The antibody covers a patch of its target where a short loop, rich in acidic residues, runs between helices, with the very start of the target chain close by. The target is a helix-turn-helix protein from Pseudomonas; the binder is an antibody Fv, one heavy-chain and one light-chain variable domain. All structures and binding effects here are computed, and nothing has been measured, so whether any design really binds is unknown.

Target sequence: MDVKQAFGIALRNARKRQKLTQEDFSIVSSRTYLSCLERGTKAVSLEKVVELTERLGIHPLALIVETFLVIDPGLDLEQLVDSVKSEMKKPS

Starting antibody, heavy chain then light chain: VH: QVQLVESGGGLVQPGGSLRLSCAASGFTFSSYGMSWVRQAPGKGLEWVSAIRPDLGVTYYADSVKGRFTISRDNSKNTLYLQMNSLRAEDTAVYYCARIKYIIGSGSFFDVWGQGTLVTVSS VL: QSALTQPASVSGSPGQSITISCTGTSSLVGSLDYLSWYQQHPGKAPKLMIYGANKRPSGVSNRFSGSKSGNTASLTISGLQAGDEADYYCSSKDDTTSNFVFGTGTKVEIK

The two are predicted to dock like this:
């Protein structure tokens, strides 16, 4: 699956964990647009991720991290976090 | 030390159902993705299904979508494959495999069970 | 048919080097170093020989080496021995579908 499809799965999972419907996001985004995001037919901006995650009550990185975890069943969250920490320690 | 042991294979009629189990030991099962890979007699390896350690995300080959369901019970260190609507072409040895991921190297199957035979025949 | 194509068989004499090819698309082979190789003796489970296109897991002889060029990956067995007679499979994850794919398989024969 591509990144848009993986983001759609991550968004749906996060929404369902909060027991929200697509219509519960109507103030932030139209139901049609949310359906497109969850099906992976539209790309999302970082600004929109911030808006969606504010409604979900989670950090934007939680949604982005889940997206990449969905792409690869072998990718471990701890391993990913360690890789990010290692990259941040590299000299500029 | 790391070990995967499949069970539940057997003879079943077309249209029947069977549930396979894979008992894991020697590693933190809840930290690894798991997969089923099958091999028909005299044929090559065919990937069947995979499951993440978390998030409830599953993956299926097109040939088994809608008929097979992969699941896991992390409290029992056990992977499952529920096979419904079985066909003759599902006849194979079914292997349980552990998925390992390495940054820059991707995912691969580093540990395999010995397999369990499923025969679908009238 | 698998999207990863291998020759049906490859043969060599003891002590020689042989190479097994695995050809696929850019999404399976060409764009990433996510290719692995498995050895399978008759009646046994597969064993991981190479991961990340060219890396050996602990306990695998350095006679086994992997490489990749374009959309073709290769497994080379040097110093061919009787114990190398087996079936060999390449595998990759399709980066467009996230499905794993196995190659068609290659039987290595010692003559």

Residues are numbered sequentially along each chain. On the target, the loop is Asp72, Pro73, Gly74, Leu75 and Asp76. Glu66, Leu69, Val70 and Ile71 lie in the helix before it, and Gln79, Asp82 and Ser83 in the helix after it. Each design below mutates the template, meaning the best design so far, which at first is the starting antibody.

Heavy-chain Leu55 sits in CDR-H2 and rests against the target's Glu66 and Leu69. What should the mutation Leu55 to Ile do, given that both side chains are greasy and equal in size? It is expected to hurt. Ile55 still lies against Glu66 but no longer packs against Leu69. The likely reason is that lost greasy contact: the same atoms, branched differently, do not fill the same space. The template is unchanged.

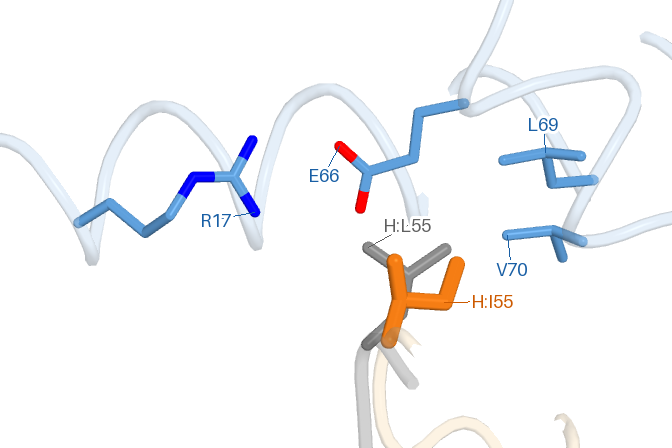
Heavy-chain Leu55 to Ile, with the old side chain in gray, the new one in orange and target residues Arg17, Glu66, Leu69 and Val70 in blue. These views use one predicted model apiece and draw its polar contacts as dashes; the text counts only contacts that most of the models share.

Now take two mutations together: heavy-chain Ser31 to Gly in CDR-H1 and heavy-chain Ala50 to Val in CDR-H2. Ser31 lightly grazes the target's Asp76, and Ala50 has a similarly slight contact with Pro73. Can such marginal positions matter? The pair is expected to hurt, and by a large margin. The model no longer places the antibody with confidence, so there are no new contacts to compare. Valine's extra bulk beside Pro73 may be to blame, but the design does not separate the two mutations. The starting antibody remains the template.

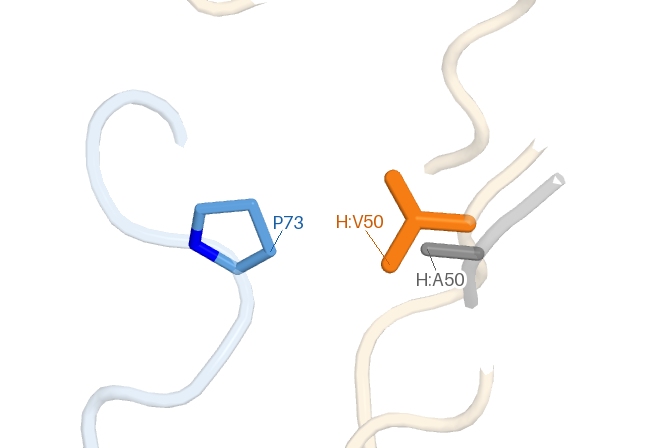
Heavy-chain Ala50 to Val, shown with target residue Pro73.

Heavy-chain Ile103, in CDR-H3, makes only light contact with the target's Gln79 and Ser83. Would a polar side chain suit those polar neighbors better, as in Ile103 to Asn? On this template, the mutation is expected to hurt. Asn103 keeps a faint touch on Ser83, loses Gln79 and gains no hydrogen bond. Probably the polar group is a burden when it finds no partner. The template stays as it was.

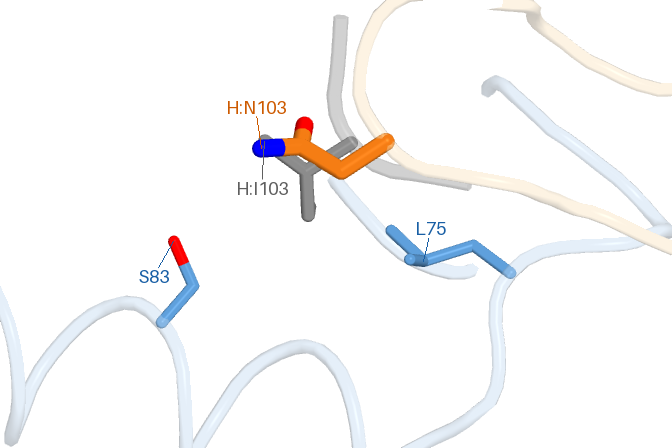
Heavy-chain Ile103 to Asn, shown with target residues Leu75 and Ser83.

Three heavy-chain mutations come next: Gly33 to Asp in CDR-H1, Arg52 to Ile in CDR-H2 and Ile102 to Tyr in CDR-H3. Gly33 and Ile102 only skim the target, at Pro73 and Gln79. Arg52 does far more: its side chain hydrogen-bonds to the backbone of Leu69, Asp72 and Leu75 and lies against Leu69 and Pro73. What follows from changing all three? The design is expected to hurt badly, and no reliable placement emerges. Isoleucine's side chain cannot form hydrogen bonds, which may account for much of the loss, though the other two mutations may share in it. The template does not change.

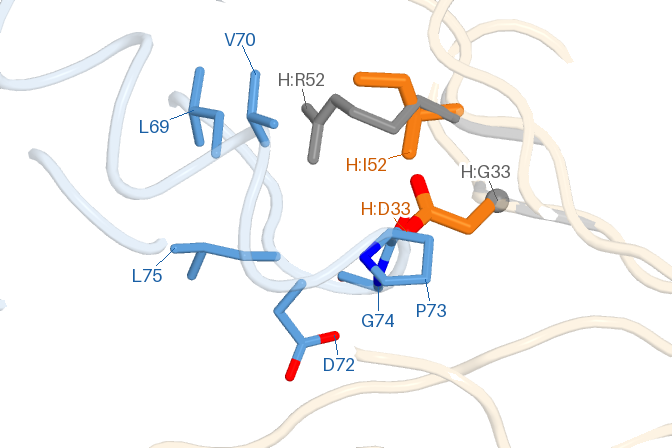
Heavy-chain Arg52 to Ile and Gly33 to Asp, laid onto the earlier design's pose, with target residues Leu69, Val70, Asp72, Pro73, Gly74 and Leu75.

Consider one mutation in each chain: heavy-chain Tyr101 to His in CDR-H3 and light-chain Lys93 to Phe in CDR-L3. Tyr101 packs against the target's Asp72, Gly74 and Leu75, while its backbone hydrogen-bonds to Gln79. Lys93 hydrogen-bonds to the backbone of Ile71 and lies along Asp72. Is it wise to give up a lysine beside an acidic residue? Together the mutations are expected to help, and both are carried into the new template. His101 now hydrogen-bonds to Asp72 and keeps its backbone bond to Gln79. Phe93 loses the bond to Ile71 but packs on Pro73 as well as Asp72, and heavy-chain Ile103 settles against Gln79. A plausible gain is histidine's polar ring meeting an acidic partner, but the credit belongs to the pair.

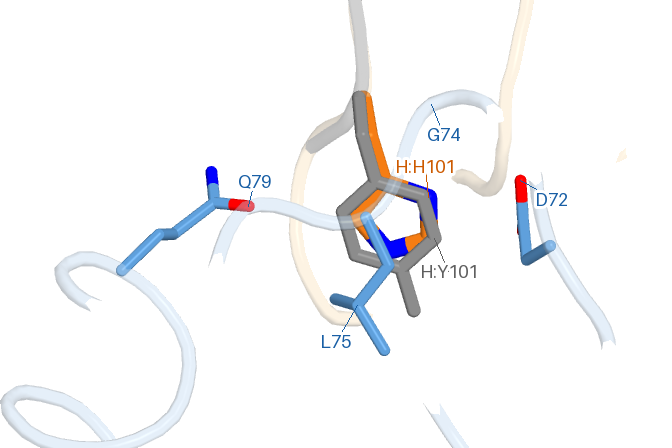
Heavy-chain Tyr101 to His, shown with target residues Asp72, Gly74, Leu75 and Gln79.

Could more aromatic surface strengthen this template? The mutations are heavy-chain Arg52 to Phe and Tyr59 to Phe, both in CDR-H2, and light-chain Thr97 to Tyr in CDR-L3. Arg52 makes the backbone hydrogen bonds already described. Tyr59 packs on the target's Met1 and Pro73, and its side chain bonds to the backbone of Val70. Thr97 pairs backbone to backbone with Met1. The set is expected to hurt a great deal, with no trustworthy pose left to read. Neither phenylalanine can form the side-chain hydrogen bonds of the residue it replaces, a likely cost, though the share of each mutation is unknown. None is kept.

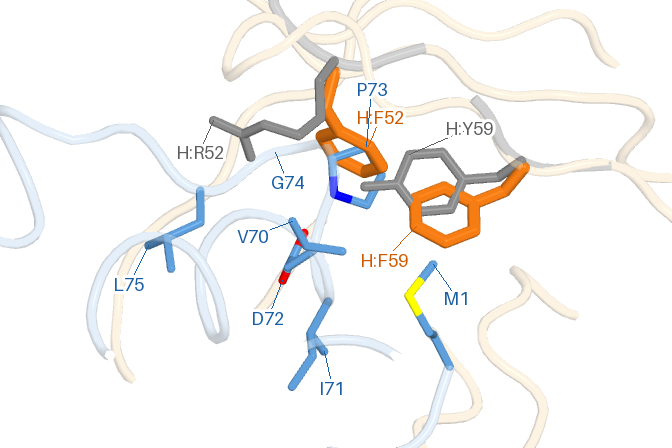
Heavy-chain Arg52 to Phe and Tyr59 to Phe, laid onto the earlier design's pose, with target residues Met1, Val70, Ile71, Asp72, Pro73, Gly74 and Leu75.

What if heavy-chain Gly33 to Ala, Pro53 to Lys and Ile103 to Asn are combined? Gly33, in CDR-H1, and Pro53, in CDR-H2, each just reach the target's Pro73. Ile103, in CDR-H3, now packs on Gln79. This trio is expected to help, and all three mutations join the template. Lys53 forms a salt bridge with Asp76, and Asn103 hydrogen-bonds to the backbone of Gln79, a partner it lacked when tried alone on the starting antibody. Ala33 adds a slight touch on Gly74. There are losses too: heavy-chain Ile99 leaves Pro73 and Gly74, and light-chain Thr96 drops its backbone bond to Met1. Opposite charges at Lys53 and Asp76 are a sensible explanation, but the mutations were not tested apart.

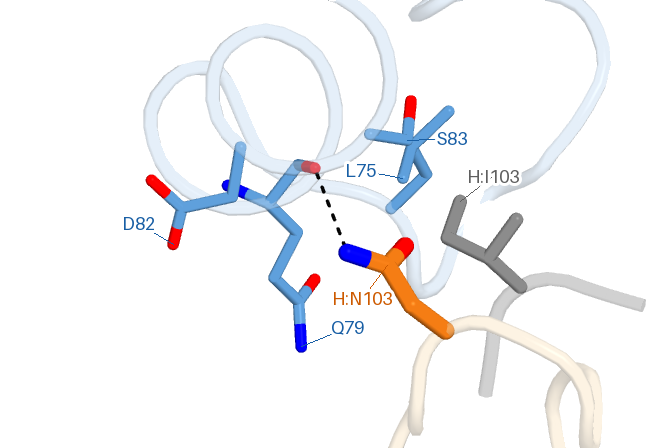
Heavy-chain Ile103 to Asn, shown with target residues Leu75, Gln79, Asp82 and Ser83.

Next to Asn103 in CDR-H3, heavy-chain Ile102 lightly touches the target's Gln79. Does trimming it slightly, Ile102 to Val, change anything? It is expected neither to help nor to hurt. Val102 keeps the same faint contact, as might be expected of two similar greasy side chains at the margin. The template stays.

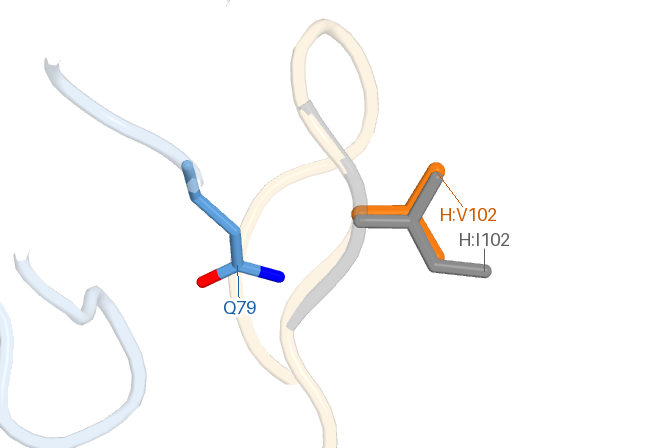
Heavy-chain Ile102 to Val, shown with target residue Gln79.

Suppose heavy-chain Arg52 to Leu is joined by light-chain Thr96 to Lys and Thr97 to Phe. Arg52 holds the backbone of the target's Leu69, Asp72 and Leu75. In CDR-L3, Thr96 and Thr97 pair through their backbones with Asp2 and Met1. Can larger light-chain side chains make up for losing the arginine? A large drop is predicted: the design is expected to hurt, and the interface cannot be modelled with confidence. Leucine offers no hydrogen bonds from its side chain, which probably contributes, but the light-chain mutations cannot be cleared. The template holds.

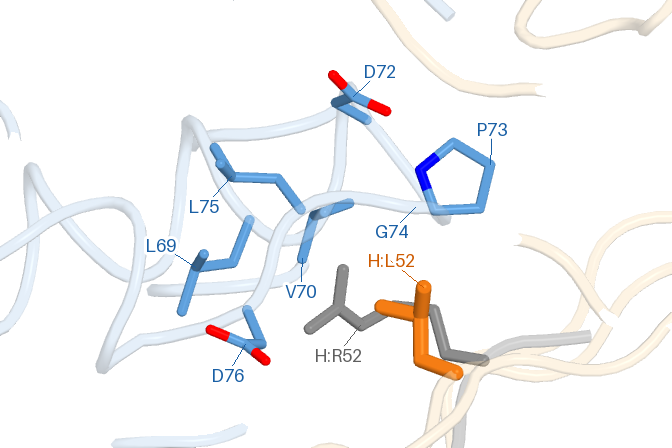
Heavy-chain Arg52 to Leu, shown with target residues Leu69, Val70, Asp72, Pro73, Gly74, Leu75 and Asp76.

Is it hydrogen bonding alone that position 52 needs? Heavy-chain Arg52 to Gln, as a single mutation, puts the matter directly, since glutamine is polar but uncharged and shorter. Arg52 still has its three backbone partners and its packing on Leu69 and Pro73. The mutation by itself is expected to hurt severely, and the model finds no dependable pose. Polarity is evidently not enough in the prediction; the missing positive charge, close to an acidic loop, is a likely reason. Arg52 stays in the template.

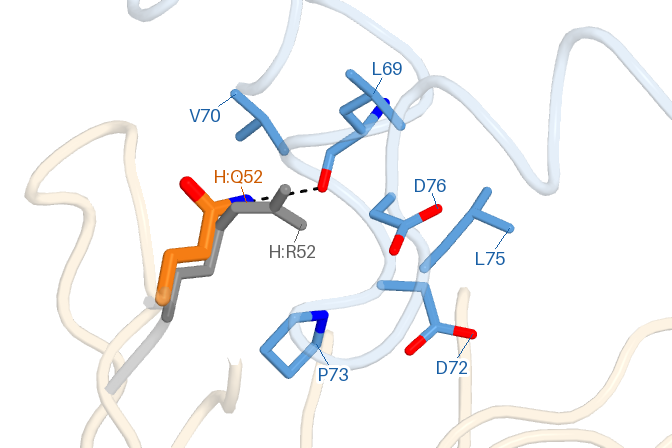
Heavy-chain Arg52 to Gln, shown with target residues Leu69, Val70, Asp72, Pro73, Leu75 and Asp76.

What if the charge is kept? Heavy-chain Arg52 to Lys is combined with light-chain Phe93 to Leu and Asp95 to Asn, both in CDR-L3. Arg52 has the contacts just described, Phe93 packs on the target's Ile71, Asp72 and Pro73, and Asp95 merely brushes Met1 and Ile71. The design is expected to perform about as well as the template, which therefore remains. Lys52 hydrogen-bonds to the backbone of Leu69, Asp72, Pro73 and Leu75. Leu93 loses Ile71, Asn95 packs on it, and Thr96 gives up its bond to Asp2. Lysine's positive charge probably lets it stand in for arginine, though gains and losses among the three could be cancelling.

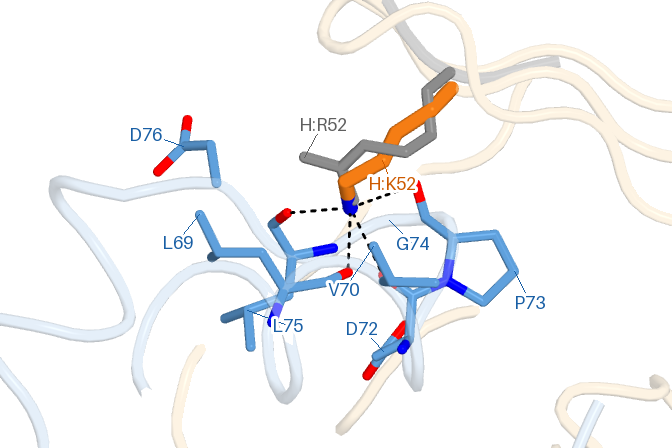
Heavy-chain Arg52 to Lys, shown with target residues Leu69, Val70, Asp72, Pro73, Gly74, Leu75 and Asp76.

The next design mutates three loops: heavy-chain Val57 to Pro in CDR-H2, heavy-chain His101 to Gln in CDR-H3 and light-chain Thr96 to Tyr in CDR-L3. Val57 packs on the target's Val70. His101 hydrogen-bonds to Asp72, packs on Gly74, Leu75 and Gln79, and bonds to Gln79 through its backbone. Thr96 pairs with Asp2 through its backbone. Will the interface tolerate all three? It is expected to hurt badly, leaving no credible pose. Proline's stiff backbone may disturb CDR-H2, but nothing here isolates it from the other changes. The template is kept.

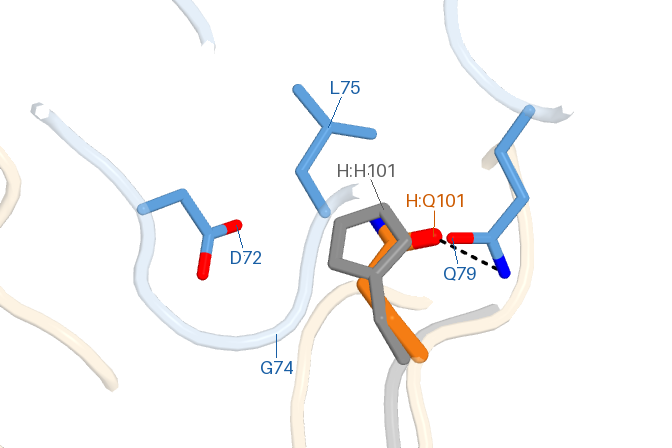
Heavy-chain His101 to Gln, shown with target residues Asp72, Gly74, Leu75 and Gln79.

How much do the two neighboring basic residues of CDR-H2 matter? Heavy-chain Arg52 to Pro and Lys53 to Leu remove both, along with Arg52's backbone hydrogen bonds and Lys53's salt bridge to the target's Asp76. The pair is expected to hurt by a wide margin, and confidence in the pose disappears. Losing two positive charges opposite an acidic loop is a reasonable explanation, although the design cannot divide the damage between them. Both residues stay.

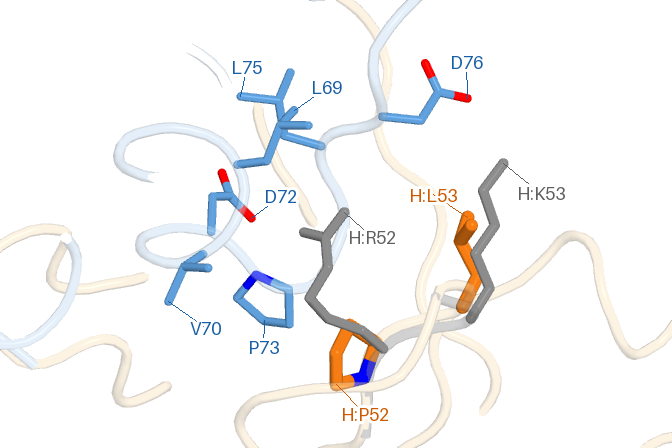
Heavy-chain Arg52 to Pro and Lys53 to Leu, laid onto the earlier design's pose, with target residues Leu69, Val70, Asp72, Pro73, Leu75 and Asp76.

Can a positive charge in CDR-H3 replace one in CDR-H2? Heavy-chain Arg52 to Phe is paired with His101 to Lys, which places the lysine where His101 bonds to the target's Asp72 and packs on Gly74, Leu75 and Gln79. This, too, is expected to hurt strongly, without a pose worth interpreting. Phenylalanine cannot supply Arg52's hydrogen bonds, which is probably part of the trouble; what Lys101 does on its own remains open. The template is unaltered.

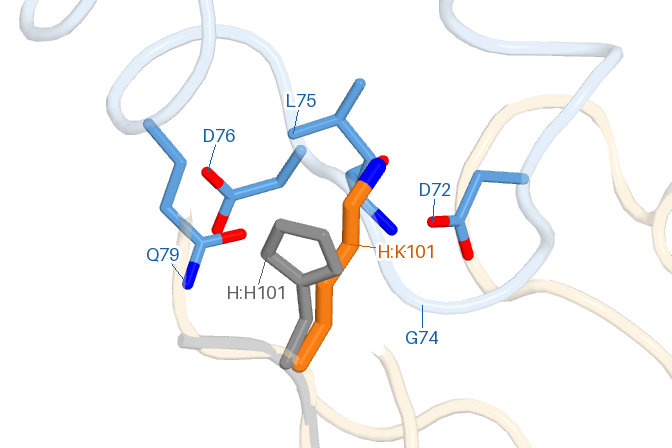
Heavy-chain Arg52 to Phe and His101 to Lys were made together; this view shows His101 to Lys, laid onto the earlier design's pose, with target residues Asp72, Gly74, Leu75, Asp76 and Gln79.

Light-chain Asp95, in CDR-L3, only brushes the target's Met1 and Ile71. Does it matter if this acidic residue becomes small and neutral, Asp95 to Ser? Alone, the mutation is expected to help, and Ser95 enters the template. The contacts do not explain it: Ser95 barely meets Ile71, and Thr96 loses its backbone bond to Asp2. One possibility is that removing a negative charge eases repulsion from a target surface rich in acidic residues.

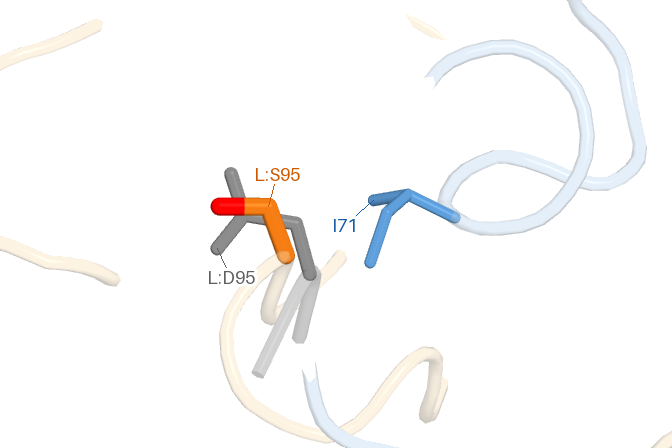
Light-chain Asp95 to Ser, shown with target residue Ile71.

Finally, what do heavy-chain Asn103 to Tyr, light-chain Ser95 to Asn and light-chain Ser98 to Thr do together? Asn103 hydrogen-bonds to the backbone of the target's Gln79 and packs on it. Ser95 has its slight contact with Ile71, and Ser98, also in CDR-L3, hydrogen-bonds to the backbone of Met1 and Ile71. The design is expected to hurt greatly, even though its contacts can still be read. Tyr103 packs on Ser83 instead of Gln79, and Thr98 packs on Met1 and Ile71 but keeps only the bond to Met1. Asn95 still touches lightly. Heavy-chain Ser107 gains a bond to the backbone of Gly74, while Tyr59 leaves Val70 and His101 leaves Gln79. The lost hydrogen bonds probably outweigh the new packing, with no single mutation identified as the cause.

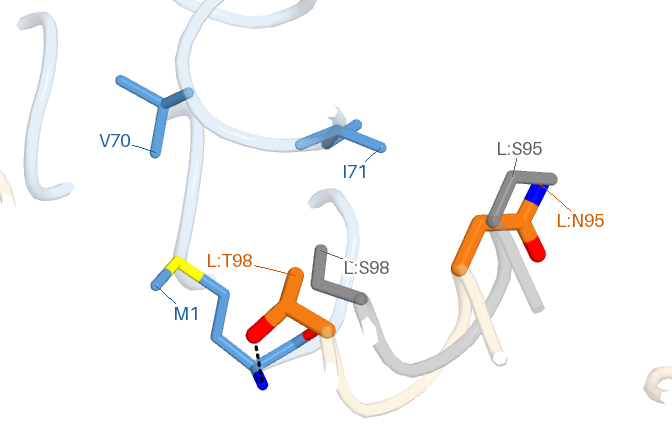
Light-chain Ser98 to Thr and Ser95 to Asn, shown with target residues Met1, Val70 and Ile71.

The best design overall is thus the template with Ser95. It carries heavy-chain Ala33, Lys53, His101 and Asn103 and light-chain Phe93 and Ser95, and its predicted binding is far better than the starting antibody's.

Final antibody, heavy chain then light chain: VH: QVQLVESGGGLVQPGGSLRLSCAASGFTFSSYAMSWVRQAPGKGLEWVSAIRKDLGVTYYADSVKGRFTISRDNSKNTLYLQMNSLRAEDTAVYYCARIKHINGSGSFFDVWGQGTLVTVSS VL: QSALTQPASVSGSPGQSITISCTGTSSLVGSLDYLSWYQQHPGKAPKLMIYGANKRPSGVSNRFSGSKSGNTASLTISGLQAGDEADYYCSSFDSTTSNFVFGTGTKVEIK

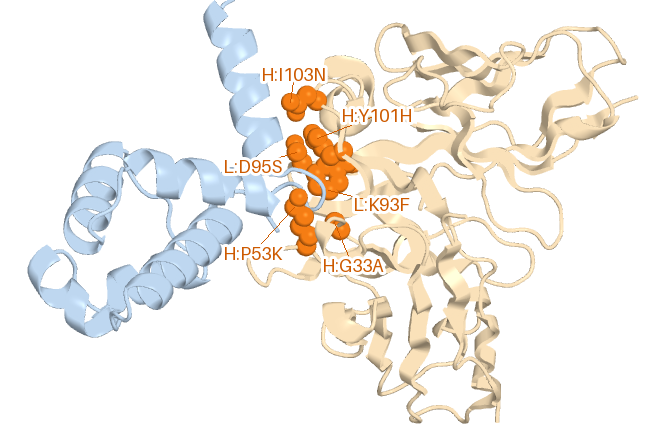
The whole final complex, with the target in pale blue, the binder in pale orange and the side chains that differ from the start as orange spheres.

What, then, does this target want from a binder? The predictions favor a long, positively charged side chain at heavy-chain 52, reaching the backbone around the acidic loop. Arginine serves, lysine appears tolerable, and glutamine alone is expected to fail; the greasy replacements and proline also fared badly, but always in company. At heavy-chain 53, lysine suits Asp76, though its benefit was never isolated. Leucine is preferred over isoleucine at 55, and Val57 and Tyr59 are best left in place, a cautious lesson because their replacements came in groups.

In CDR-H3, histidine at 101 suits Asp72, and asparagine at 103 seems useful when it can bond to Gln79, since the same mutation is expected to hurt on the starting antibody. Position 102 accepts a small greasy change. In CDR-L3, an aromatic residue at 93 fits beside Pro73, and serine at 95 is favored over aspartate. The threonines at 96 and 97 and the serine at 98 are safest kept, though no test isolates them. Above all, avoid stripping positive charge from CDR-H2, and do not assume that added bulk will repay a lost hydrogen bond.